# Replacements in a nanobody against an actinomycete carrier domain

The target is a carrier domain-containing protein from Actinomycetes, possibly just one domain of it.

Target sequence: MADVDTSATRQGPQGLDGLAAALAQAWHGVLGSLPGDDSDFYEAGGTSIDAARIASQAAEFAPDVEDLDVALMTALLDEARFGDVRRLGLESIDRARGGSA

Starting nanobody, numbered sequentially rather than by an antibody scheme: EVQLVESGGGVVQPGGSLRLSCAASGFTVEDADLYWYRQAAGIERELIASIFKGDYTLYVDSVKGRFTISRDNSENTMYLQMNSLRAEDTGLYYCAADPDKRWPGRHMRLYWGQGTLVTVSS

All structures and all effects of sequence changes here are computed predictions, not measurements.

## 1. D33F

D33F, in CDR1, is predicted to diminish binding sharply. The nanobody's Asp33 hydrogen-bonds to target Ser48, and with phenylalanine there the complex cannot be modelled reliably. The ring cannot make that bond and may also be too bulky, so the start remains the running best.

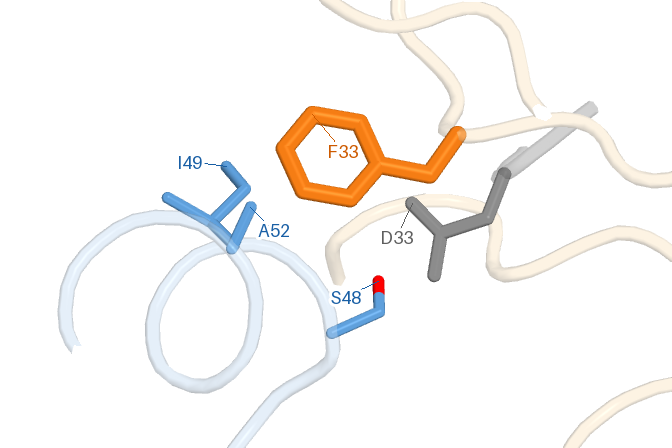
D33F near target Ser48, Ile49 and Ala52, with the old side chain gray, the new one orange and target residues blue. Here and below, any dashes link polar atoms that lie close in one sampled model; only those that persist from model to model count as bonds in the text.

## 2. S50W

S50W, in CDR2, is expected to hurt badly. Ser50 only grazes target Met73, and the tryptophan mutant has no trustworthy placement on the target. A light contact need not mean spare room, and the indole probably does not fit.

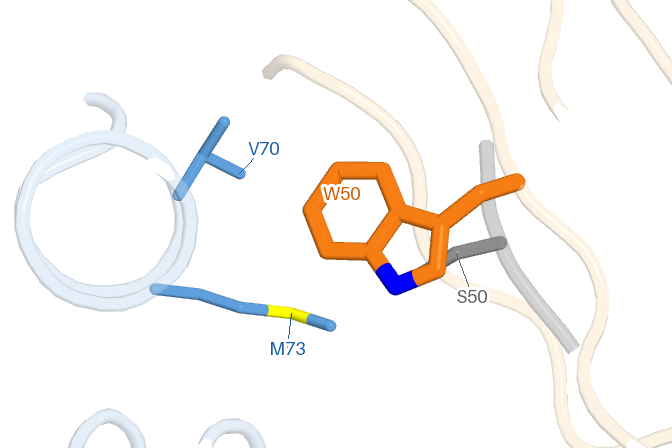
S50W beside target Val70 and Met73.

## 3. S50W/H107G

Predicted binding is greatly reduced when S50W is paired with H107G in CDR3. Originally Ser50 brushes target Met73 and His107 brushes target Tyr42 and Asp78, but the mutant's contacts are too uncertain to read. Tryptophan alone is already very damaging, so this says little about the glycine.

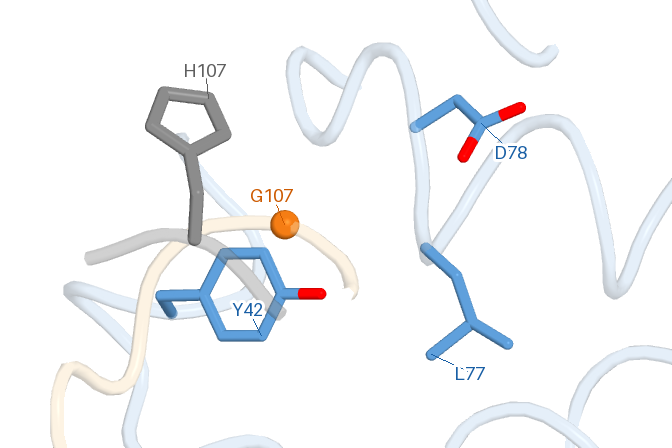
H107G near target Tyr42, Leu77 and Asp78, with the mutant laid onto the earlier design's pose.

## 4. R102N/H107F

The CDR3 pair R102N/H107F is predicted to be damaging. Arg102's hydrogen bond to the backbone of target Tyr42 disappears, as does His107's faint contact with target Tyr42 and Asp78. Neither new residue engages the target consistently, and either could be responsible.

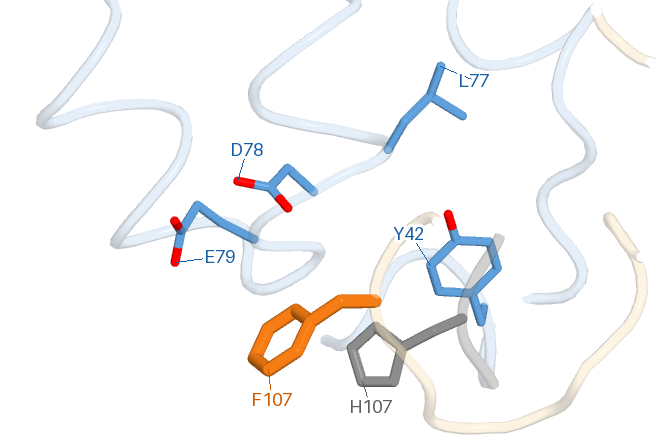
H107F with target Tyr42, Leu77, Asp78 and Glu79.

## 5. Y56D

With Y56D in CDR2, predicted binding falls steeply. Tyr56 rests against target Ala52 and hydrogen-bonds to target Ser56, whereas the mutant settles into no dependable arrangement. A short, charged side chain is presumably a poor cover for the alanine's nonpolar surface.

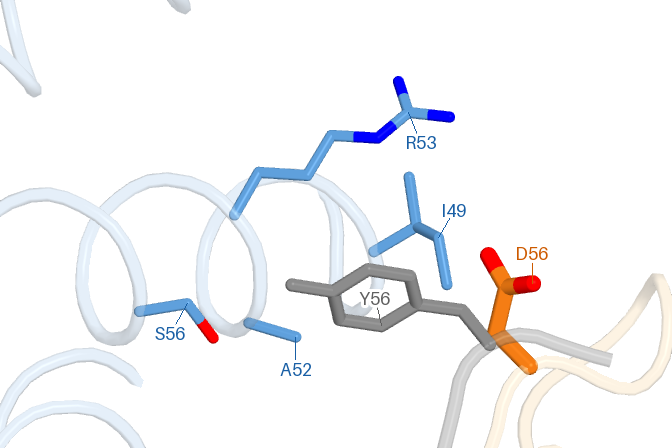
Y56D facing target Ile49, Ala52, Arg53 and Ser56.

## 6. D33G/R102T

D33G/R102T, spanning CDR1 and CDR3, is predicted to be severely damaging. It removes the side chains that hydrogen-bond to target Ser48 and to the backbone of target Tyr42, and no credible complex emerges. The two losses cannot be weighed separately.

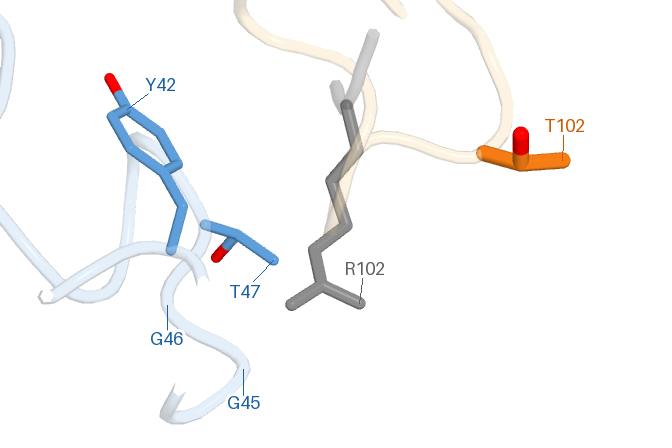
R102T near target Tyr42, Gly45, Gly46 and Thr47, with the mutant superimposed on the earlier design's pose.

## 7. D33S

D33S is expected to hurt. Asp33's bond to target Ser48 again gives way to an uncertain binding mode. Since even a small polar residue falls short, bulk cannot be the whole explanation at this position, and the carboxylate itself probably matters.

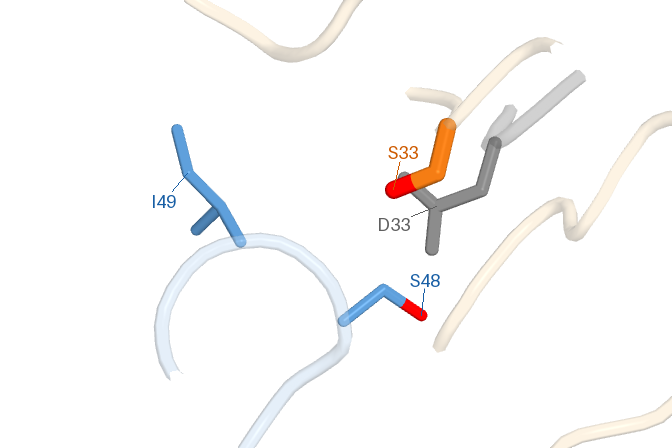
D33S next to target Ser48 and Ile49.

## 8. S50V

S50V is predicted to be tolerated, with about the same binding. Valine sits against target Met73, which serine only skims. Position 50 seems to have room for a small hydrophobic group, though not for tryptophan. The added contact brings no clear gain, and the start stays the running best.

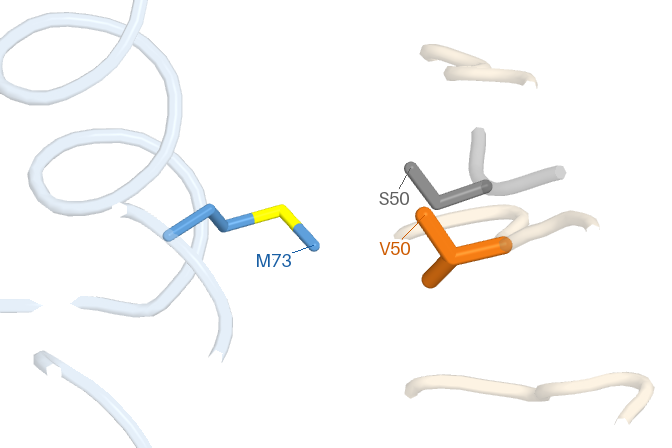
S50V alongside target Met73.

## 9. M108R

M108R, in CDR3, is predicted to boost binding strongly. Met108 simply leans on target Leu77. Arginine keeps that contact, forms a salt bridge with target Asp78 and hydrogen-bonds through its own backbone to target Tyr42.

Its long nonpolar stem and charged tip appear well suited to a leucine lying next to an acid. Although the nanobody's Tyr56 loses its bond to target Ser56, this mutant becomes the running best.

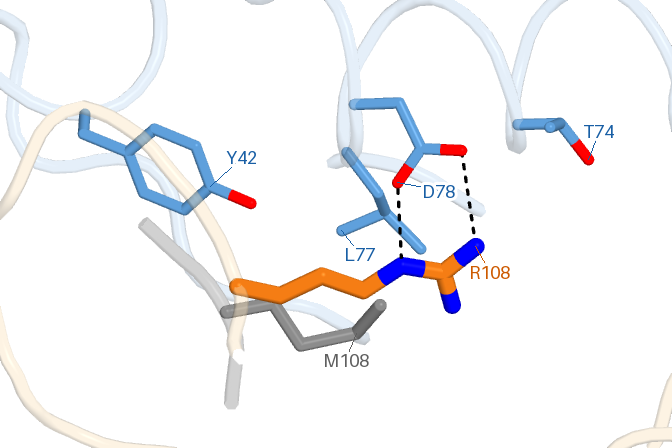
M108R among target Tyr42, Thr74, Leu77 and Asp78.

## 10. R108I

Predicted binding is much reduced by R108I. Isoleucine still touches target Leu77, but the links to target Asp78 and Tyr42 are gone. As with methionine, hydrophobic contact alone seems to supply only part of what this site favors.

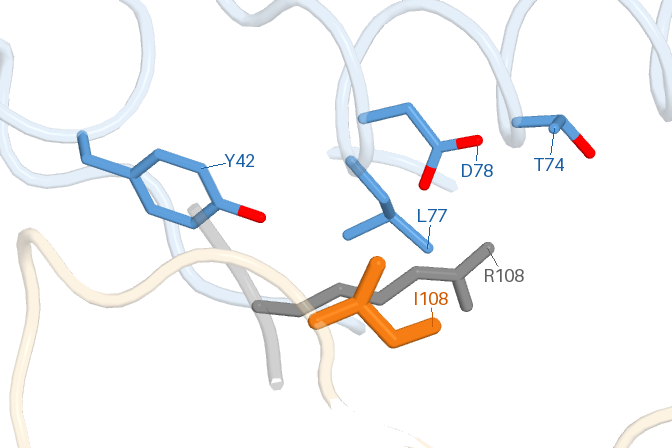
R108I with target Tyr42, Thr74, Leu77 and Asp78.

## 11. H107F

H107F is predicted to diminish binding. In the running best, His107 hydrogen-bonds to the backbone of target Asp78, while Phe107 makes no lasting contact. The likely reason is that a phenyl ring has no polar atom to offer.

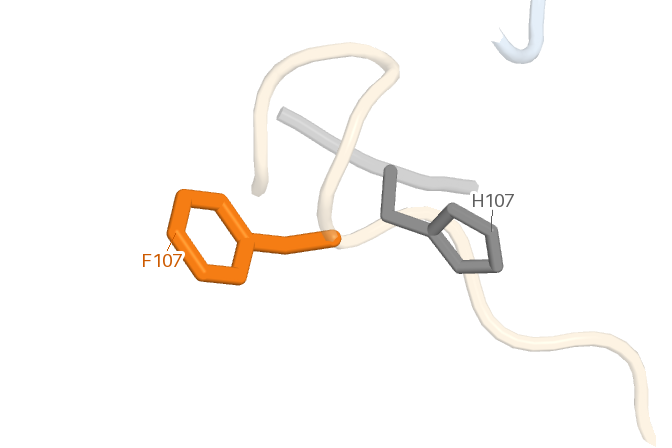
H107F with the old binder laid onto the new pose and no target residue near enough to draw.

## 12. K53D/H107R

Predicted binding is improved by K53D/H107R. In CDR2, residue 53 only skims target Ile49, before and after. Arg107 retains the bond to the backbone of target Asp78, lies against target Tyr42 and forms a salt bridge with target Asp40. Elsewhere, the nanobody's Tyr56 regains its bond to target Ser56, and its Leu58 leaves target Val70.

The contacts point toward the arginine, but neither replacement is tested alone. Both are carried forward in the running best.

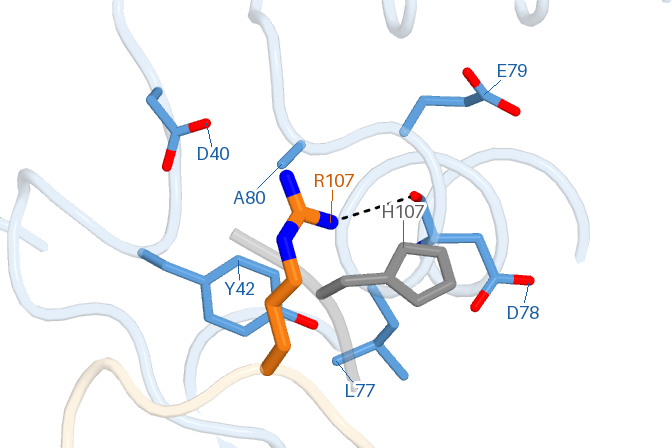
H107R amid target Asp40, Tyr42, Leu77 and Asp78.

## 13. K101G

K101G, in CDR3, is predicted to be advantageous. Lys101 has no persistent partner, whereas Gly101 uses its backbone to hydrogen-bond with both the backbone and the side chain of target Ser48. Removing the side chain may let the loop bend or approach more closely. This replacement joins the running best.

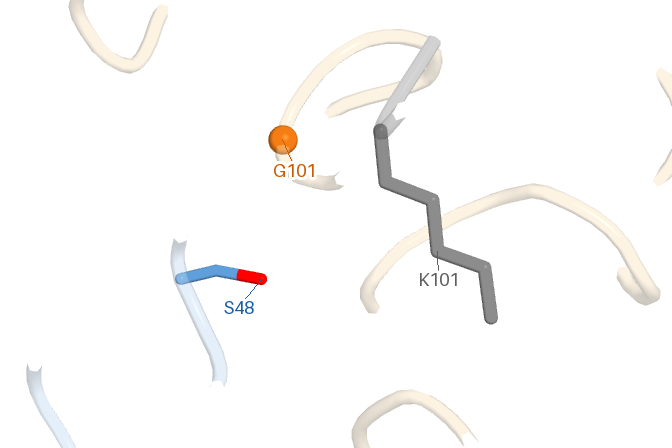
K101G beside target Ser48.

## 14. Y56F/G105L

Y56F/G105L is expected to hurt. Phe56 stays against target Ile49 and Ala52 and reaches target Arg53, but lacks the hydroxyl that bonds to target Ser56. In CDR3, Gly105's main-chain hydrogen bond with target Gly46 is lost, and Leu105 merely brushes target Tyr42. This mutant alone cannot show which loss matters.

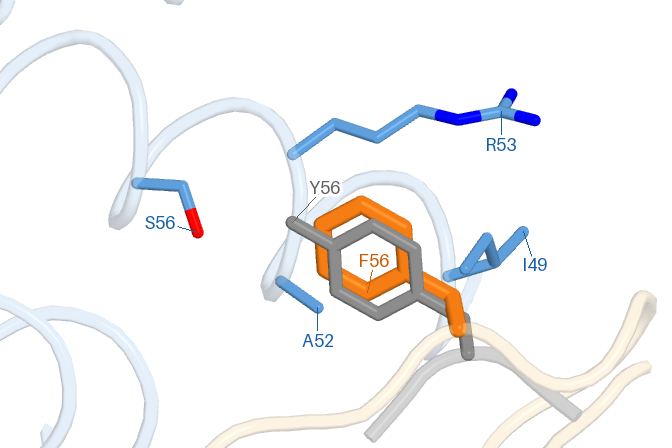
Y56F, from the double mutant, with target Ile49, Ala52, Arg53 and Ser56.

## 15. Y56I

Y56I is predicted to be damaging. Tyrosine's contacts with target Ile49, Ala52 and Ser56 all lapse, and the nanobody's Leu58 shifts from target Ala52 to target Val70. Being hydrophobic is apparently not enough, perhaps because branched isoleucine lacks the ring's reach and flat face.

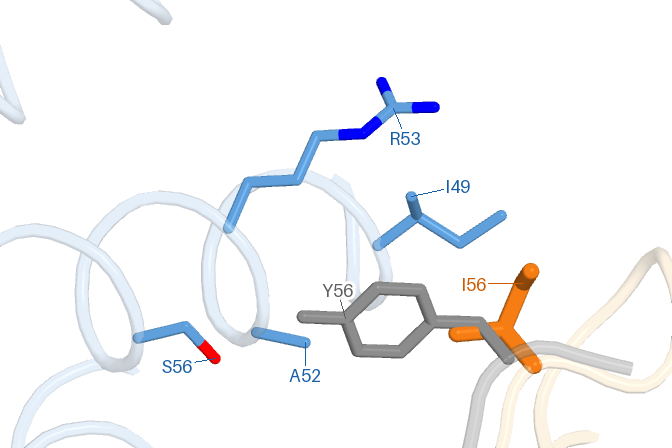
Y56I opposite target Ile49, Ala52, Arg53 and Ser56.

## 16. F52L

Predicted binding is essentially unchanged by F52L in CDR2. Phe52 spans target Ser48, Ile49, Ala52 and Met73, of which leucine keeps only Ser48. The nanobody's Tyr56 also loses its bond to target Ser56, and its Leu58 trades target Ala52 for Val70.

New contacts may compensate: the nanobody's Asp53 settles against target Ile49, and its Arg107 recovers the salt bridge to target Asp40, which the running best no longer shows. F52L is not kept.

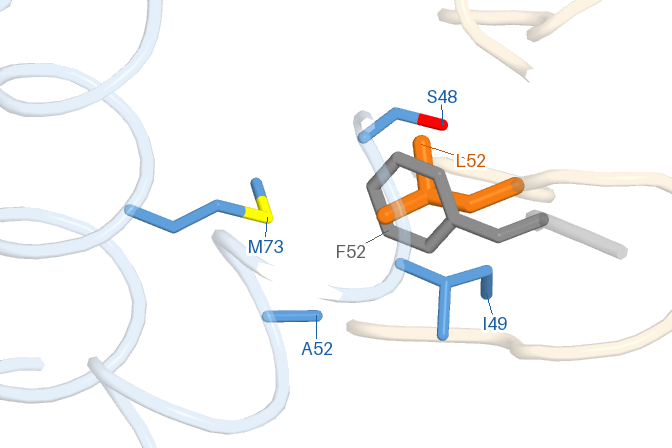
F52L against target Ser48, Ile49, Ala52 and Met73.

## 17. F52L/G105R

F52L/G105R is predicted to diminish binding. Leu52 again touches only target Ser48, with the same changes at the nanobody's Tyr56 and Leu58. Arg105 gives up the main-chain bond to target Gly46 for a glancing contact with target Tyr42, and the nanobody's Gly101 loses its bond to the backbone of target Ser48.

Because F52L alone is tolerated, G105R is the likely cause, possibly through distortion of the loop.

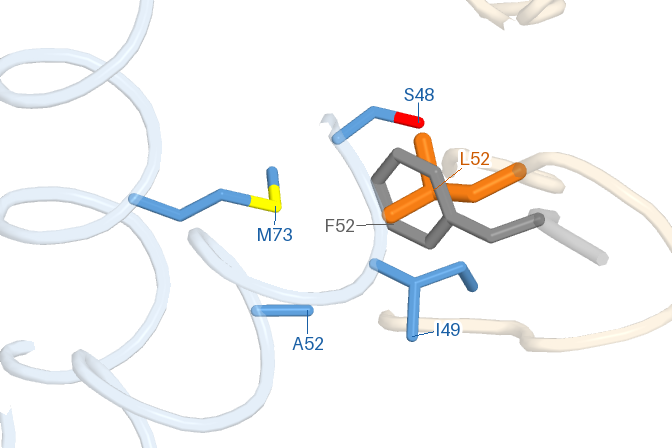
F52L, from the double mutant, with target Ser48, Ile49, Ala52 and Met73.

## 18. R108K

R108K is expected neither to help nor to hurt. Lysine reproduces arginine's contacts with target Tyr42, Leu77 and Asp78, suggesting that a positive charge on a long stem is what counts. The nanobody's Phe52 loses target Ile49 and its Arg107 loses the bond to target Asp78's backbone, at no evident net cost. Arg108 stays.

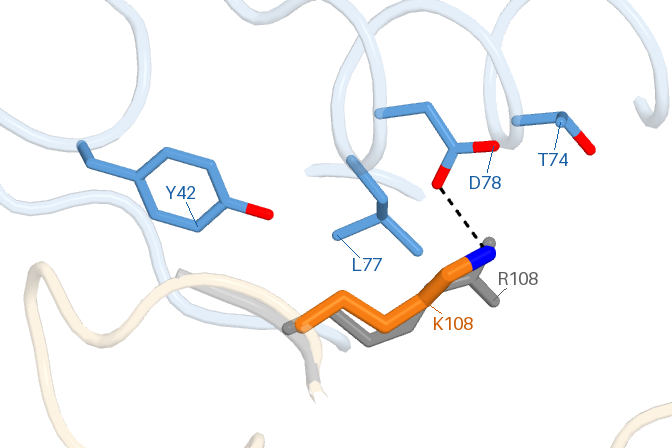
R108K near target Tyr42, Thr74, Leu77 and Asp78.

## 19. Y56F

On its own, Y56F leaves predicted binding about the same, and it is not carried forward. The ring still covers target Ile49 and Ala52 without the bond to target Ser56, so the hydroxyl looks dispensable. That implicates G105L in mutant 14.

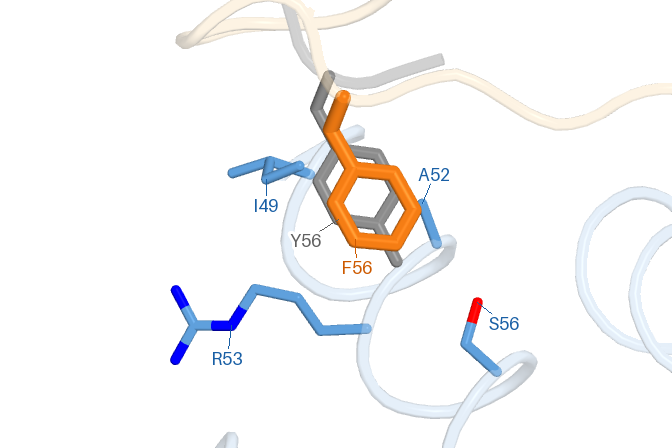
Y56F beside target Ile49, Ala52, Arg53 and Ser56.

## The overall best design

Mutant 13, carrying K53D/K101G/H107R/M108R, is the overall best. Its interface is modelled with confidence, and its predicted binding is far better than the start's.

Final sequence: EVQLVESGGGVVQPGGSLRLSCAASGFTVEDADLYWYRQAAGIERELIASIFDGDYTLYVDSVKGRFTISRDNSENTMYLQMNSLRAEDTGLYYCAADPDGRWPGRRRRLYWGQGTLVTVSS

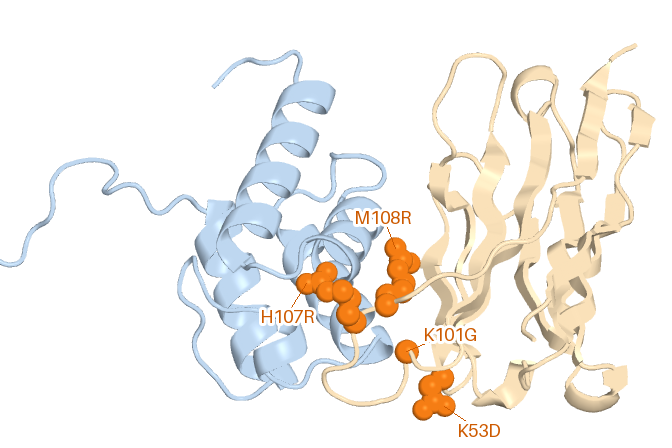
The whole final complex, with the target pale blue, the binder pale orange and side chains that differ from the start as orange spheres.

## What this target wants from a binder

The predictions favor long, positively charged CDR3 side chains facing target Tyr42, Leu77 and Asp78. The clearest case is nanobody position 108, where arginine or lysine is preferred to methionine or isoleucine. Position 107 appears to want a hydrogen-bond donor, with arginine in the best design. Glycine is favored at 101 and probably at 105, where the loop's backbone bonds to target Ser48 and Gly46 respectively.

Elsewhere on the nanobody, the predictions favor Asp33 opposite target Ser48, an aromatic ring at 56 over target Ile49 and Ala52, a small residue at 50, and phenylalanine or leucine at 52. Its Leu47, Leu58, Val60, Asp61 and Pro104 also touch the target, but their preferences are untested.

The changes to avoid, by these predictions, are replacing Asp33, putting a very bulky residue at 50, removing the ring at 56, adding a large side chain at 105, and making 107 or 108 purely hydrophobic.